# Fitting a minibinder to a Lachnospiraceae acetyltransferase

How does a small, soluble protein hold on to a surface that mixes oily side chains with charged ones? Nonpolar groups need a close fit that excludes water, while charges need either water or a partner. A site on an acetyltransferase from Lachnospiraceae poses this problem, with helices rich in leucine, valine and phenylalanine beside a run of lysine and arginine.

Target sequence: MLKRRIRSVVVWLINHFLVGNYLWDLKRFLFNSVGISVGKNTKIVGPIKIGVCGDFKVGENCWIGENCCIYGNAEVIIGDNCDLAPNVCFATGTHKIGSHSRRAGKGYCEPIYIANGCWIGINTTFLAGITIGDGCIVGAESVVTKSFIQNQMVAGVPARIIRKLEDEGKTDEN

The starting binder has 64 residues, forming an acidic N-terminal loop and two helices.

Starting sequence: MSDDDDFLSDDDDEEDIKVLKKMIKPIEKALKSSDDGGEAEKLRAILAHLRFILEFLKRRARRQ

Predicted starting complex, target first:
Amino acid sequence: MLKRRIRSVVVWLINHFLVGNYLWDLKRFLFNSVGISVGKNTKIVGPIKIGVCGDFKVGENCWIGENCCIYGNAEVIIGDNCDLAPNVCFATGTHKIGSHSRRAGKGYCEPIYIANGCWIGINTTFLAGITIGDGCIVGAESVVTKSFIQNQMVAGVPARIIRKLEDEGKTDEN
Amino acid sequence: MSDDDDFLSDDDDEEDIKVLKKMIKPIEKALKSSDDGGEAEKLRAILAHLRFILEFLKRRARRQ
């Protein structure tokens, strides 16, 4: 499909002209046409800030709020049935801790994974290499510095477990 | 991967032209069915940009 050069132009056009609670299917089609995978019934408000080499995949039936930002060159993958409030940031780039003369040492990127059914609060930041399990709630204004298993409510800077969430719709599965 | 391999390579022009044509069609359809003047103005602006890029690539593909 189109390479990064045309993707950047198309993303810029969407971000400049199509921001808002409308034309959901057209936005989804345009993103998919340039390799940004957007699942069925997912609604993207826009803008989406994504770099030339960044990668973003989101599953089905999600809400992606305003000003979703993907920094760095590793992928961000979001599962199905997720709700992201505005200004959620995925920082896939980081550095090894260097000497006192330059603390930002060797740079590298690691992917970020959000599983299914998650609710991510406004102004949340995810650091490189984070995986969030199914059915988590991340409180507003959180900085997520480590991974969490399924069914956790986490919040804070750095985010910590507030409590375990119960699955009220139990089946034969956990 | 080299940056020289990604920028303005003629080898990709025919595929880029094909994809741009496919992208333009749904936008033209949305414009025809739009009753909102603000929405229509935005769709026309997007079409103008995509058509400009499409014509640039078409001209480059013909020049050899």

All structures and binding changes here are computed, not measured in a laboratory. Each trial mutates the reference, meaning the best design so far. Residues belong to the binder unless marked as the target's.

## The binder's helices

Trial 1. In helix 1, Asp16 lies against target Leu2 and Ile6, and Ile27 against target Leu26 and Leu30. Would Asp16Leu with Ile27Pro hurt the predicted grip?

Result: Yes, it is predicted to weaken, and the starting design remains the reference. The variant cannot be placed reliably on the target. Proline lacks the backbone NH that a helix uses for hydrogen bonding, so it may distort helix 1, though Leu16 could also contribute.

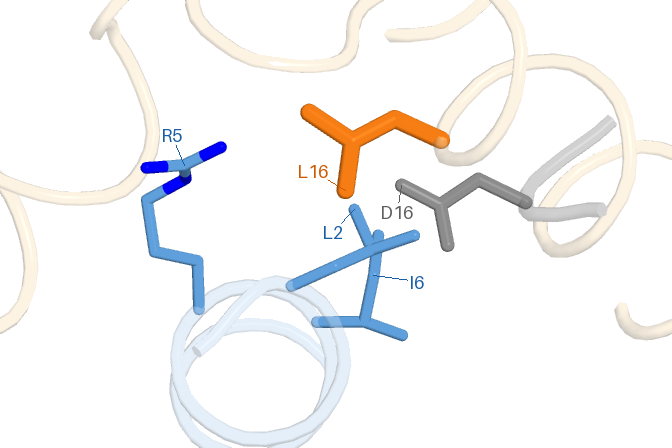
Asp16Leu near target Leu2, Arg5 and Ile6, with the old side chain gray, the new one orange and target residues blue, as in all close-ups. Throughout, dashed lines are the polar contacts of just the one model drawn; the text follows the consensus of the predictions, so the two can differ.

Trial 2. Ala30 in helix 1 grazes target Leu26, while Arg60 in helix 2 has no lasting partner. Is modelled binding tighter or looser after Ala30Pro and Arg60Thr?

Result: Looser in the model, so neither is kept. Again no dependable pose emerges. Both new residues suit helices less well than the old ones, which could matter even where contact is minimal.

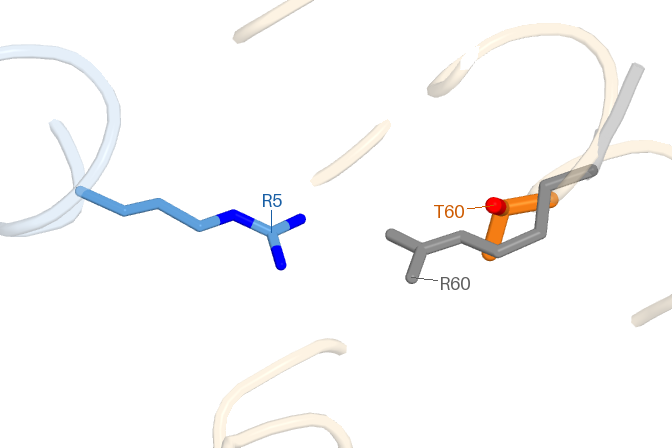
Arg60Thr near target Arg5.

## Around the target's N-terminal end

Trial 3. Leu8, in the loop, makes no sustained contact, and Ile53, in helix 2, only brushes target Val9. What is the expected effect of Leu8Tyr and Ile53Tyr?

Result: A large predicted gain, and this variant becomes the reference. Tyr8 rests against target Arg4, Arg5 and Val52 and hydrogen-bonds to target Ser8, while Tyr53 covers target Ile6 and Val9. The pose shifts: Asp12 meets target Arg4, Asp16 forms a salt bridge with it, and Val19 moves from target Leu2 to Ile6. Tyrosine's broad ring and polar tip plausibly suit this mixed surface, but the credit cannot be divided between the mutations.

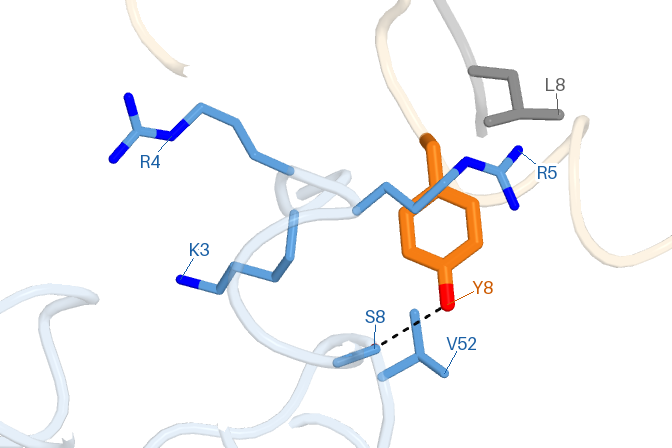
Leu8Tyr with target Lys3, Arg4, Arg5, Ser8 and Val52, the old binder laid onto the new pose.

Trial 4. Loop residue Asp12 sits against target Arg4, and Leu20 in helix 1 against target Ile6. Would Asp12Ser with Leu20Met loosen the predicted hold?

Result: Yes, sharply in the model, and the reference stands. Ser12 only skims target Leu2. Met20 still reaches target Ile6, but Tyr53 loses it, and Arg60 comes close to the like-charged target Arg5. Removing an acid beside this basic stretch may be part of the cost.

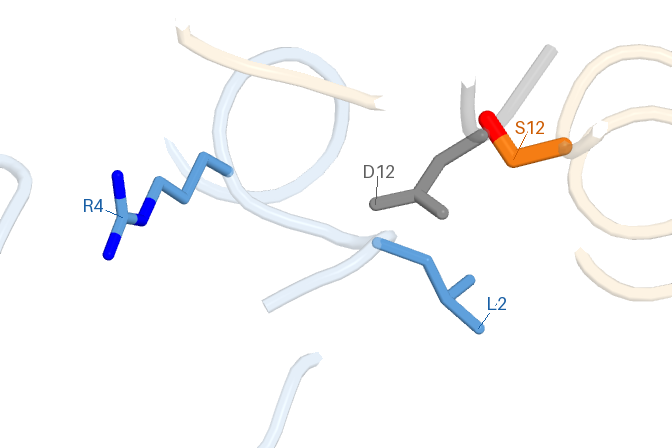
Asp12Ser with target Leu2 and Arg4.

Trial 5. Asp16 touches target Ile6 and pairs with target Arg4, while Tyr53 covers target Ile6 and Val9. Do Asp16Gly and Tyr53Phe tighten or loosen modelled binding?

Result: Binding is predicted to be far looser, so both are dropped. No reliable complex emerges. Glycine removes the charge and tends to destabilize helices, and phenylalanine lacks tyrosine's hydroxyl, so either could be responsible.

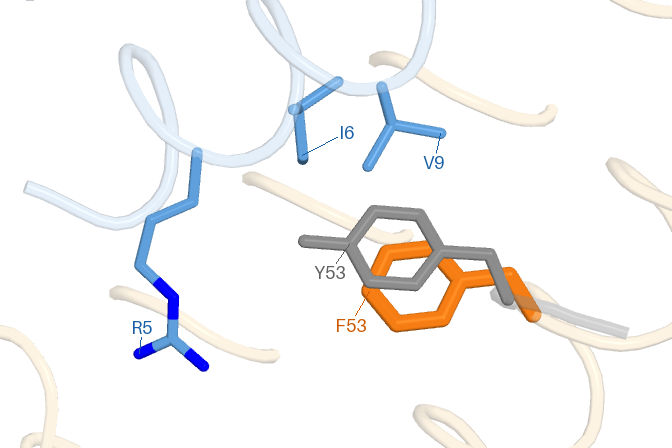
Tyr53Phe with target Arg5, Ile6 and Val9.

## Along helix 2

Trial 6. Lys42 touches and hydrogen-bonds to target Tyr22, and Ile46 lies against target Phe17 and Leu18. What should we expect from Lys42Arg and Ile46Val?

Result: Much stronger predicted binding, making this the new reference. Arg42 lies against target Phe17, and the smaller Val46 keeps both of its predecessor's partners. In the loop, Ser9 now touches target Leu2 and hydrogen-bonds to the backbone of target Lys3 and Arg4, although Met23 gives up target Ile6 and Phe29. Perhaps the pair lets the whole binder settle more snugly; neither mutation is tested alone.

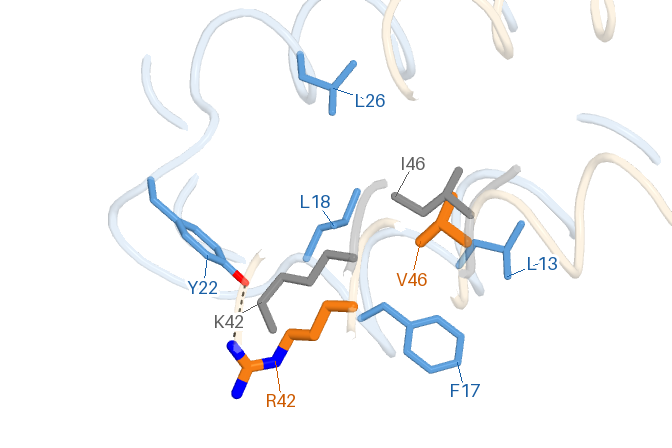
Ile46Val and Lys42Arg with target Leu13, Phe17, Leu18, Tyr22 and Leu26.

Trial 7. Loop residue Phe7 lightly touches target Leu2, Lys3, Val52 and Cys53, and Tyr53 covers target Ile6 and Val9. Would Phe7Asp with Tyr53Phe harm the predicted grip?

Result: Yes, the predicted loss is large, and neither is kept. Asp7 finds no stable partner, Phe53 retains only target Val9, and Tyr8 loses target Arg5, Ser8 and Val52. Arg60 again nears target Arg5. Both trials containing Phe53 fare badly, which suggests that the hydroxyl matters, although no hydrogen bond from it is seen.

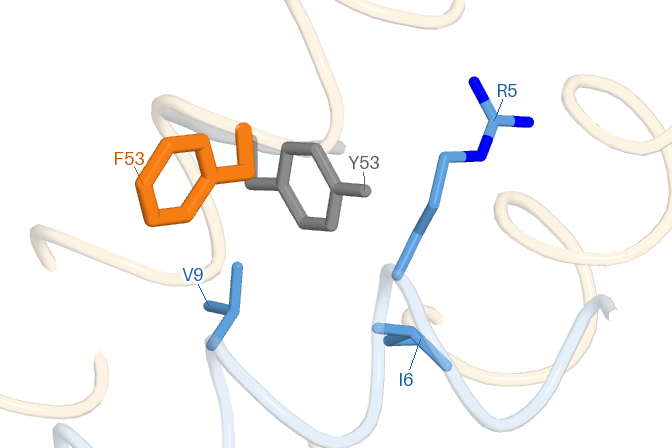
Tyr53Phe beside target Arg5, Ile6 and Val9.

## Positions facing the target's helices and connecting loop

Trial 8. Ile27 contacts target Leu26, while Leu54 in helix 2 has no regular partner. Tighter or looser predicted binding after Ile27Val and Leu54Ala?

Result: Neither, really, by the prediction, so the reference stays. Val27 still reaches target Leu26 and Ala54 remains out of contact, though Met23 loses target Ser33. The trimmed atoms apparently contribute little.

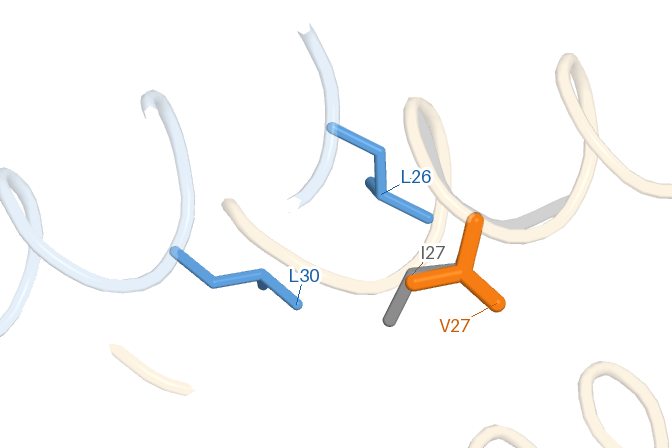
Ile27Val with target Leu26 and Leu30.

Trial 9. Glu39 in helix 2 lies against target Tyr22 and Leu23, and Ile27 against target Leu26. What effect is expected from Ile27Val with Glu39Gln?

Result: Essentially none is predicted, and neither is adopted. Both new residues keep the old partners. Glutamine has glutamate's shape without its charge, so the charge seems dispensable here.

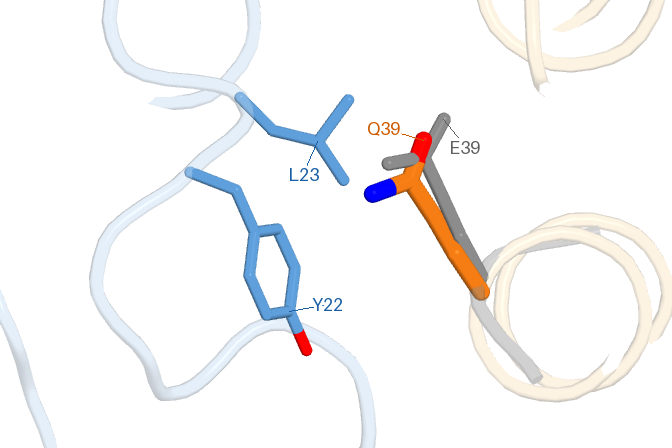
Glu39Gln with target Tyr22 and Leu23.

Trial 10. Glu15 in helix 1 just reaches target Arg4, and Tyr53 covers target Ile6 and Val9. Would Glu15Asp with Tyr53His weaken the modelled hold?

Result: Yes, predicted binding falls steeply, and the reference stands. Asp15 loses contact and His53 merely grazes target Val9. Tyr8 also leaves target Ser8 and Val52, and Ser9 leaves target Leu2. A smaller, more polar ring probably covers this nonpolar patch poorly, though the shorter acid may share the blame.

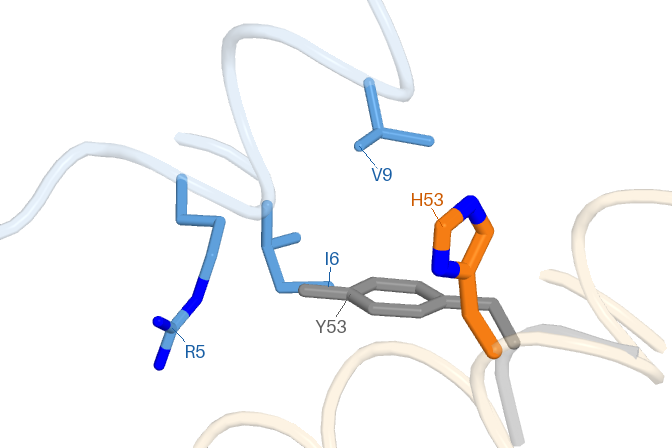
Tyr53His with target Arg5, Ile6 and Val9.

Trial 11. Pro26 in helix 1 rests against target Phe29, and Glu39 against target Tyr22 and Leu23. Is predicted binding tighter or looser with Pro26Val and Glu39Trp?

Result: About the same in the model, so neither is carried forward. Both keep their partners, while Lys22 gains contact with target Phe29 and Met23 loses target Ser33. Room for tryptophan without apparent benefit suggests that position 39 is fairly exposed.

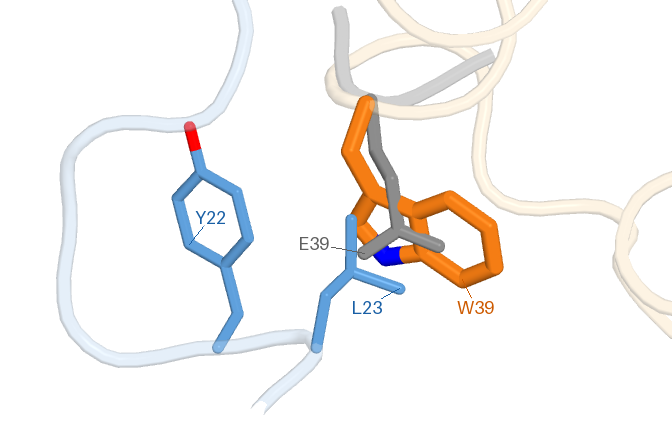
Glu39Trp with target Tyr22 and Leu23.

Trial 12. Lys22 in helix 1 brushes target Phe29, and Glu39 meets target Tyr22 and Leu23. What is expected of Lys22Arg with Glu39Leu?

Result: No real change is predicted, and the reference stays. Arg22 remains marginal and Leu39 keeps the same neighbors, while Leu43 loses target Leu23. Making position 39 oily seems to offer no net advantage.

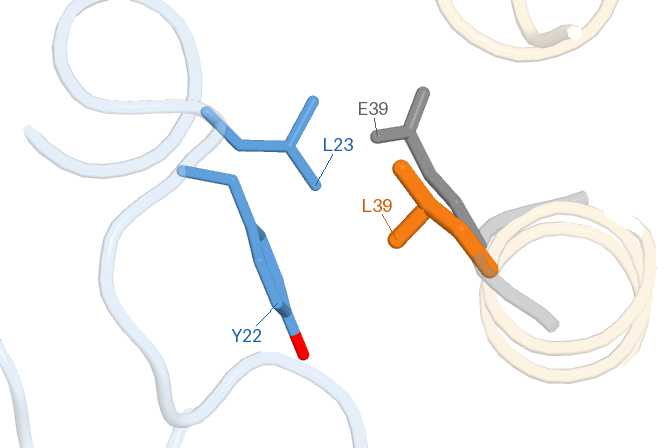
Glu39Leu with target Tyr22 and Leu23.

Trial 13. Asp16 forms a salt bridge with target Arg4 and, like Leu20, touches target Ile6. Would Asp16Ala with Leu20Met hurt the predicted grip?

Result: Yes, it is predicted to weaken, so both are discarded. Ala16 keeps target Ile6 but loses the salt bridge, and Met20 only skims that isoleucine. Tyr8 and Ser9 shed contacts, and Arg60 approaches target Arg5. Alanine suits helices, so the missing charge is a plausible cause, but Met20 also appears in the setback of trial 4.

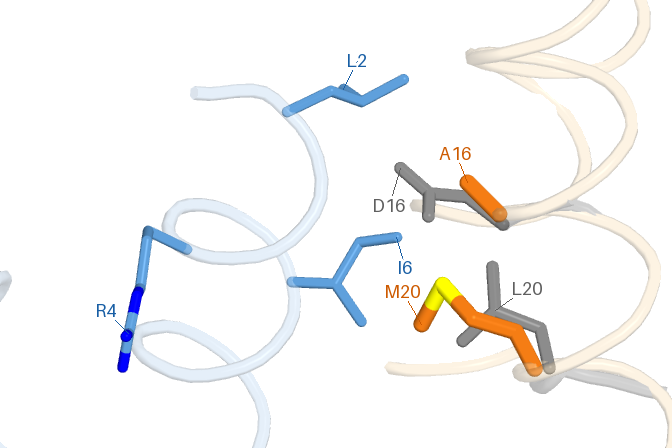
Asp16Ala and Leu20Met with target Leu2, Arg4 and Ile6.

Trial 14. Glu39 touches target Tyr22 and Leu23, and Leu50 in helix 2 touches target Leu13. Do Glu39Arg and Leu50Met make modelled binding tighter or looser?

Result: Neither, in the model, and the reference is unchanged. Both keep their partners; Tyr8 adds contact with target Arg4, and Ser9 another hydrogen bond to the backbone of target Lys3. Position 39 appears to tolerate even charge reversal, and methionine seems an adequate nonpolar substitute at 50.

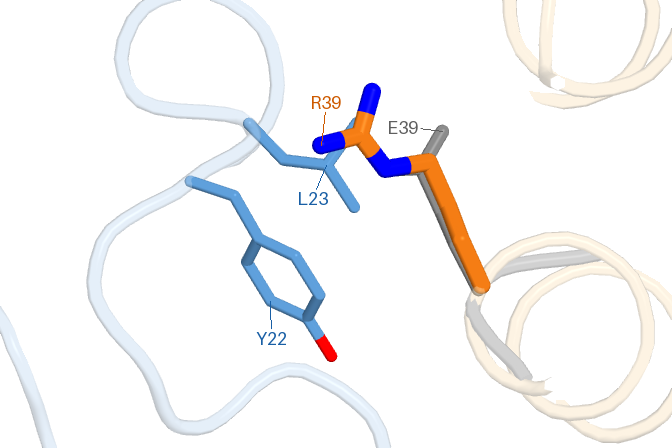
Glu39Arg with target Tyr22 and Leu23.

## The loop and the inner helix faces

Trial 15. Tyr8 lies against target Arg5, Ser8 and Val52, and Ala45 in helix 2 against target Phe17. What is the expected effect of Tyr8Ile and Ala45Trp?

Result: Weaker predicted binding, so neither is kept. Trp45 still meets target Phe17, but Ile8 holds no contact. Ser9 loses target Leu2 and its hydrogen bond to target Arg4, although Asp12 gains a salt bridge with that arginine. Like the original leucine, isoleucine may lack the reach and polar tip to anchor the loop.

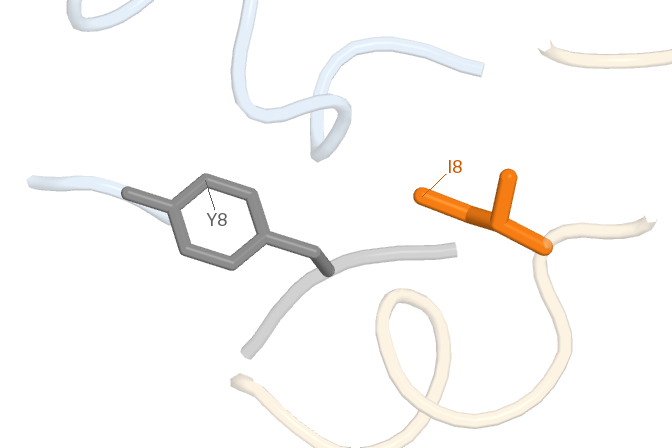
Tyr8Ile, with the old binder laid onto the new pose and no target residue close enough to draw.

Trial 16. Tyr8 meets target Arg5, Ser8 and Val52, and Ile27 meets target Leu26. Would Tyr8Ala with Ile27Trp damage the predicted hold?

Result: Yes, the predicted damage is severe, and the reference stands. The variant has no trustworthy pose. Alanine removes the ring that seems to secure the loop, and tryptophan may crowd a position where valine suffices.

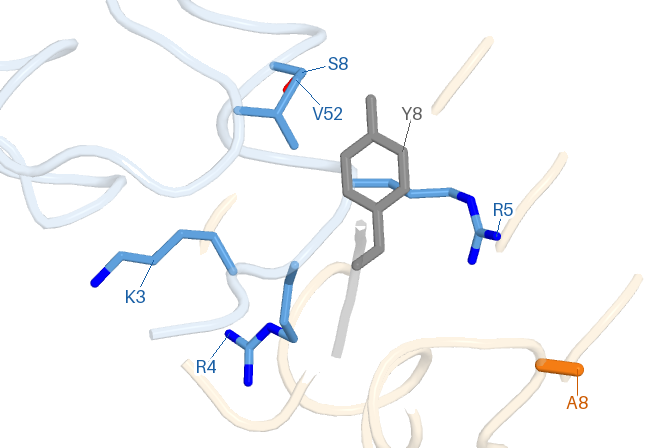
Tyr8Ala with target Lys3, Arg4, Arg5, Ser8 and Val52, the variant laid onto the earlier design's pose.

Trial 17. Ser9 touches target Leu2 and hydrogen-bonds to the backbone of target Lys3 and Arg4, while Arg42 lies against target Phe17. Tighter or looser predicted binding after Ser9Tyr and Arg42Val?

Result: Far looser in the model, and both are dropped. Tyr9 lies against target Arg4, Arg5 and Val52 without serine's hydrogen bonds, while Tyr8 loses its partners, so the rings may compete for one site. Val42 touches target Leu23 instead of Phe17. Added contacts from Met23 and His49 apparently fail to compensate.

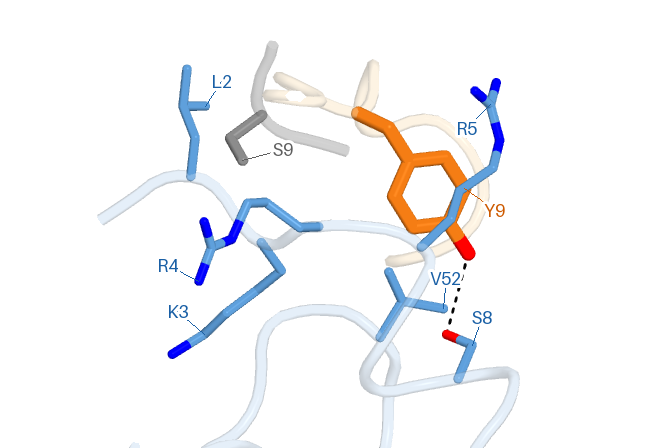
Ser9Tyr with target Leu2, Lys3, Arg4, Arg5, Ser8 and Val52.

Trial 18. Met23 in helix 1 spans target Val10, Leu30 and Ser33, and Glu39 meets target Tyr22 and Leu23. What should we expect from Met23Ala with Glu39Gln?

Result: Binding is expected to diminish, so the reference stays. Ala23 only grazes target Phe29 and Leu30. Gln39 keeps just target Leu23, which Leu43 loses, while Pro26 gains target Leu26 and Arg42 hydrogen-bonds to the backbone of target Phe17. Since Gln39 is tolerated in trial 9, the space vacated by methionine is the likelier cause.

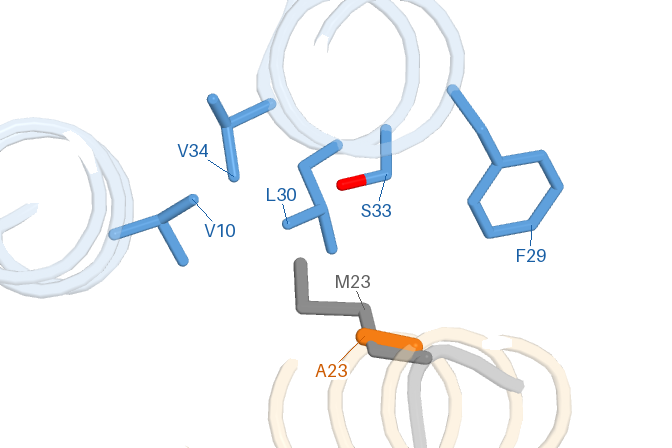
Met23Ala with target Val10, Phe29, Leu30, Ser33 and Val34.

Trial 19. Ala45 touches target Phe17, and Val46 touches target Phe17 and Leu18. Would Ala45Phe with Val46Lys hurt the predicted grip?

Result: Yes, greatly in the model, and neither is adopted. No dependable pose is found. Lysine would push a charge against oily side chains, which seems the likelier problem, since a pose survives the even larger Trp45 in trial 15.

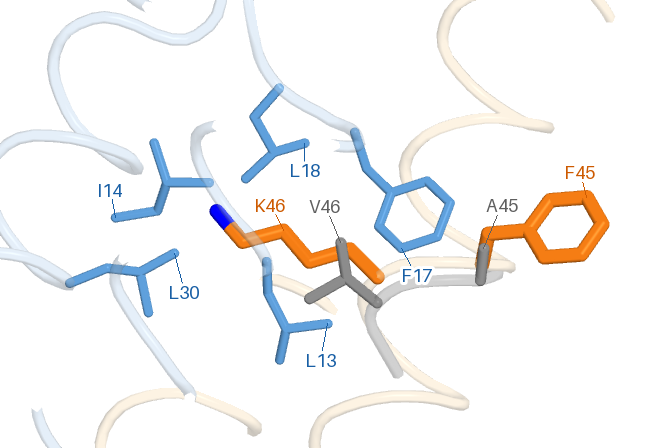
Val46Lys and Ala45Phe with target Leu13, Ile14, Phe17, Leu18 and Leu30, the variant laid onto the earlier design's pose.

## What this target wants from a binder

The best design comes from trial 6 and carries Leu8Tyr, Lys42Arg, Ile46Val and Ile53Tyr. Its interface is confidently modelled, and it is predicted to bind far better than the starting design.

Final sequence: MSDDDDFYSDDDDEEDIKVLKKMIKPIEKALKSSDDGGEAERLRAVLAHLRFYLEFLKRRARRQ

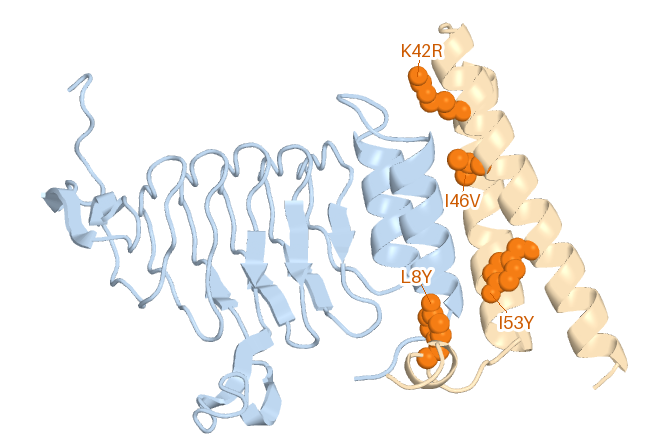
The whole final complex, with the target pale blue, the binder pale orange and side chains that differ from the start as orange spheres.

Because mutations come in pairs, preferences at single positions are inferences. At the target's basic end, the predictions favor Tyr8 against target Arg5, Ser8 and Val52, next to a small Ser9 that hydrogen-bonds to the target backbone. They also favor nearby acids: Asp16 pairs with target Arg4, and Asp5 and Asp11 with target Arg5.

Across the oily surface, they favor Tyr53 and Leu20 against target Ile6, a long nonpolar Met23 reaching target Val10 and Leu30, and Arg42 with a compact Val46 at target Phe17. Ala45 and His49 also line that ring. Position 27 accepts isoleucine or valine, position 50 leucine or methionine, and position 39 varied side chains without predicted gain.

The predictions argue against replacing either tyrosine, removing Asp12 or Asp16, shortening Met23, adding bulk at position 9, placing a charge at 46, or introducing proline at 27 or 30.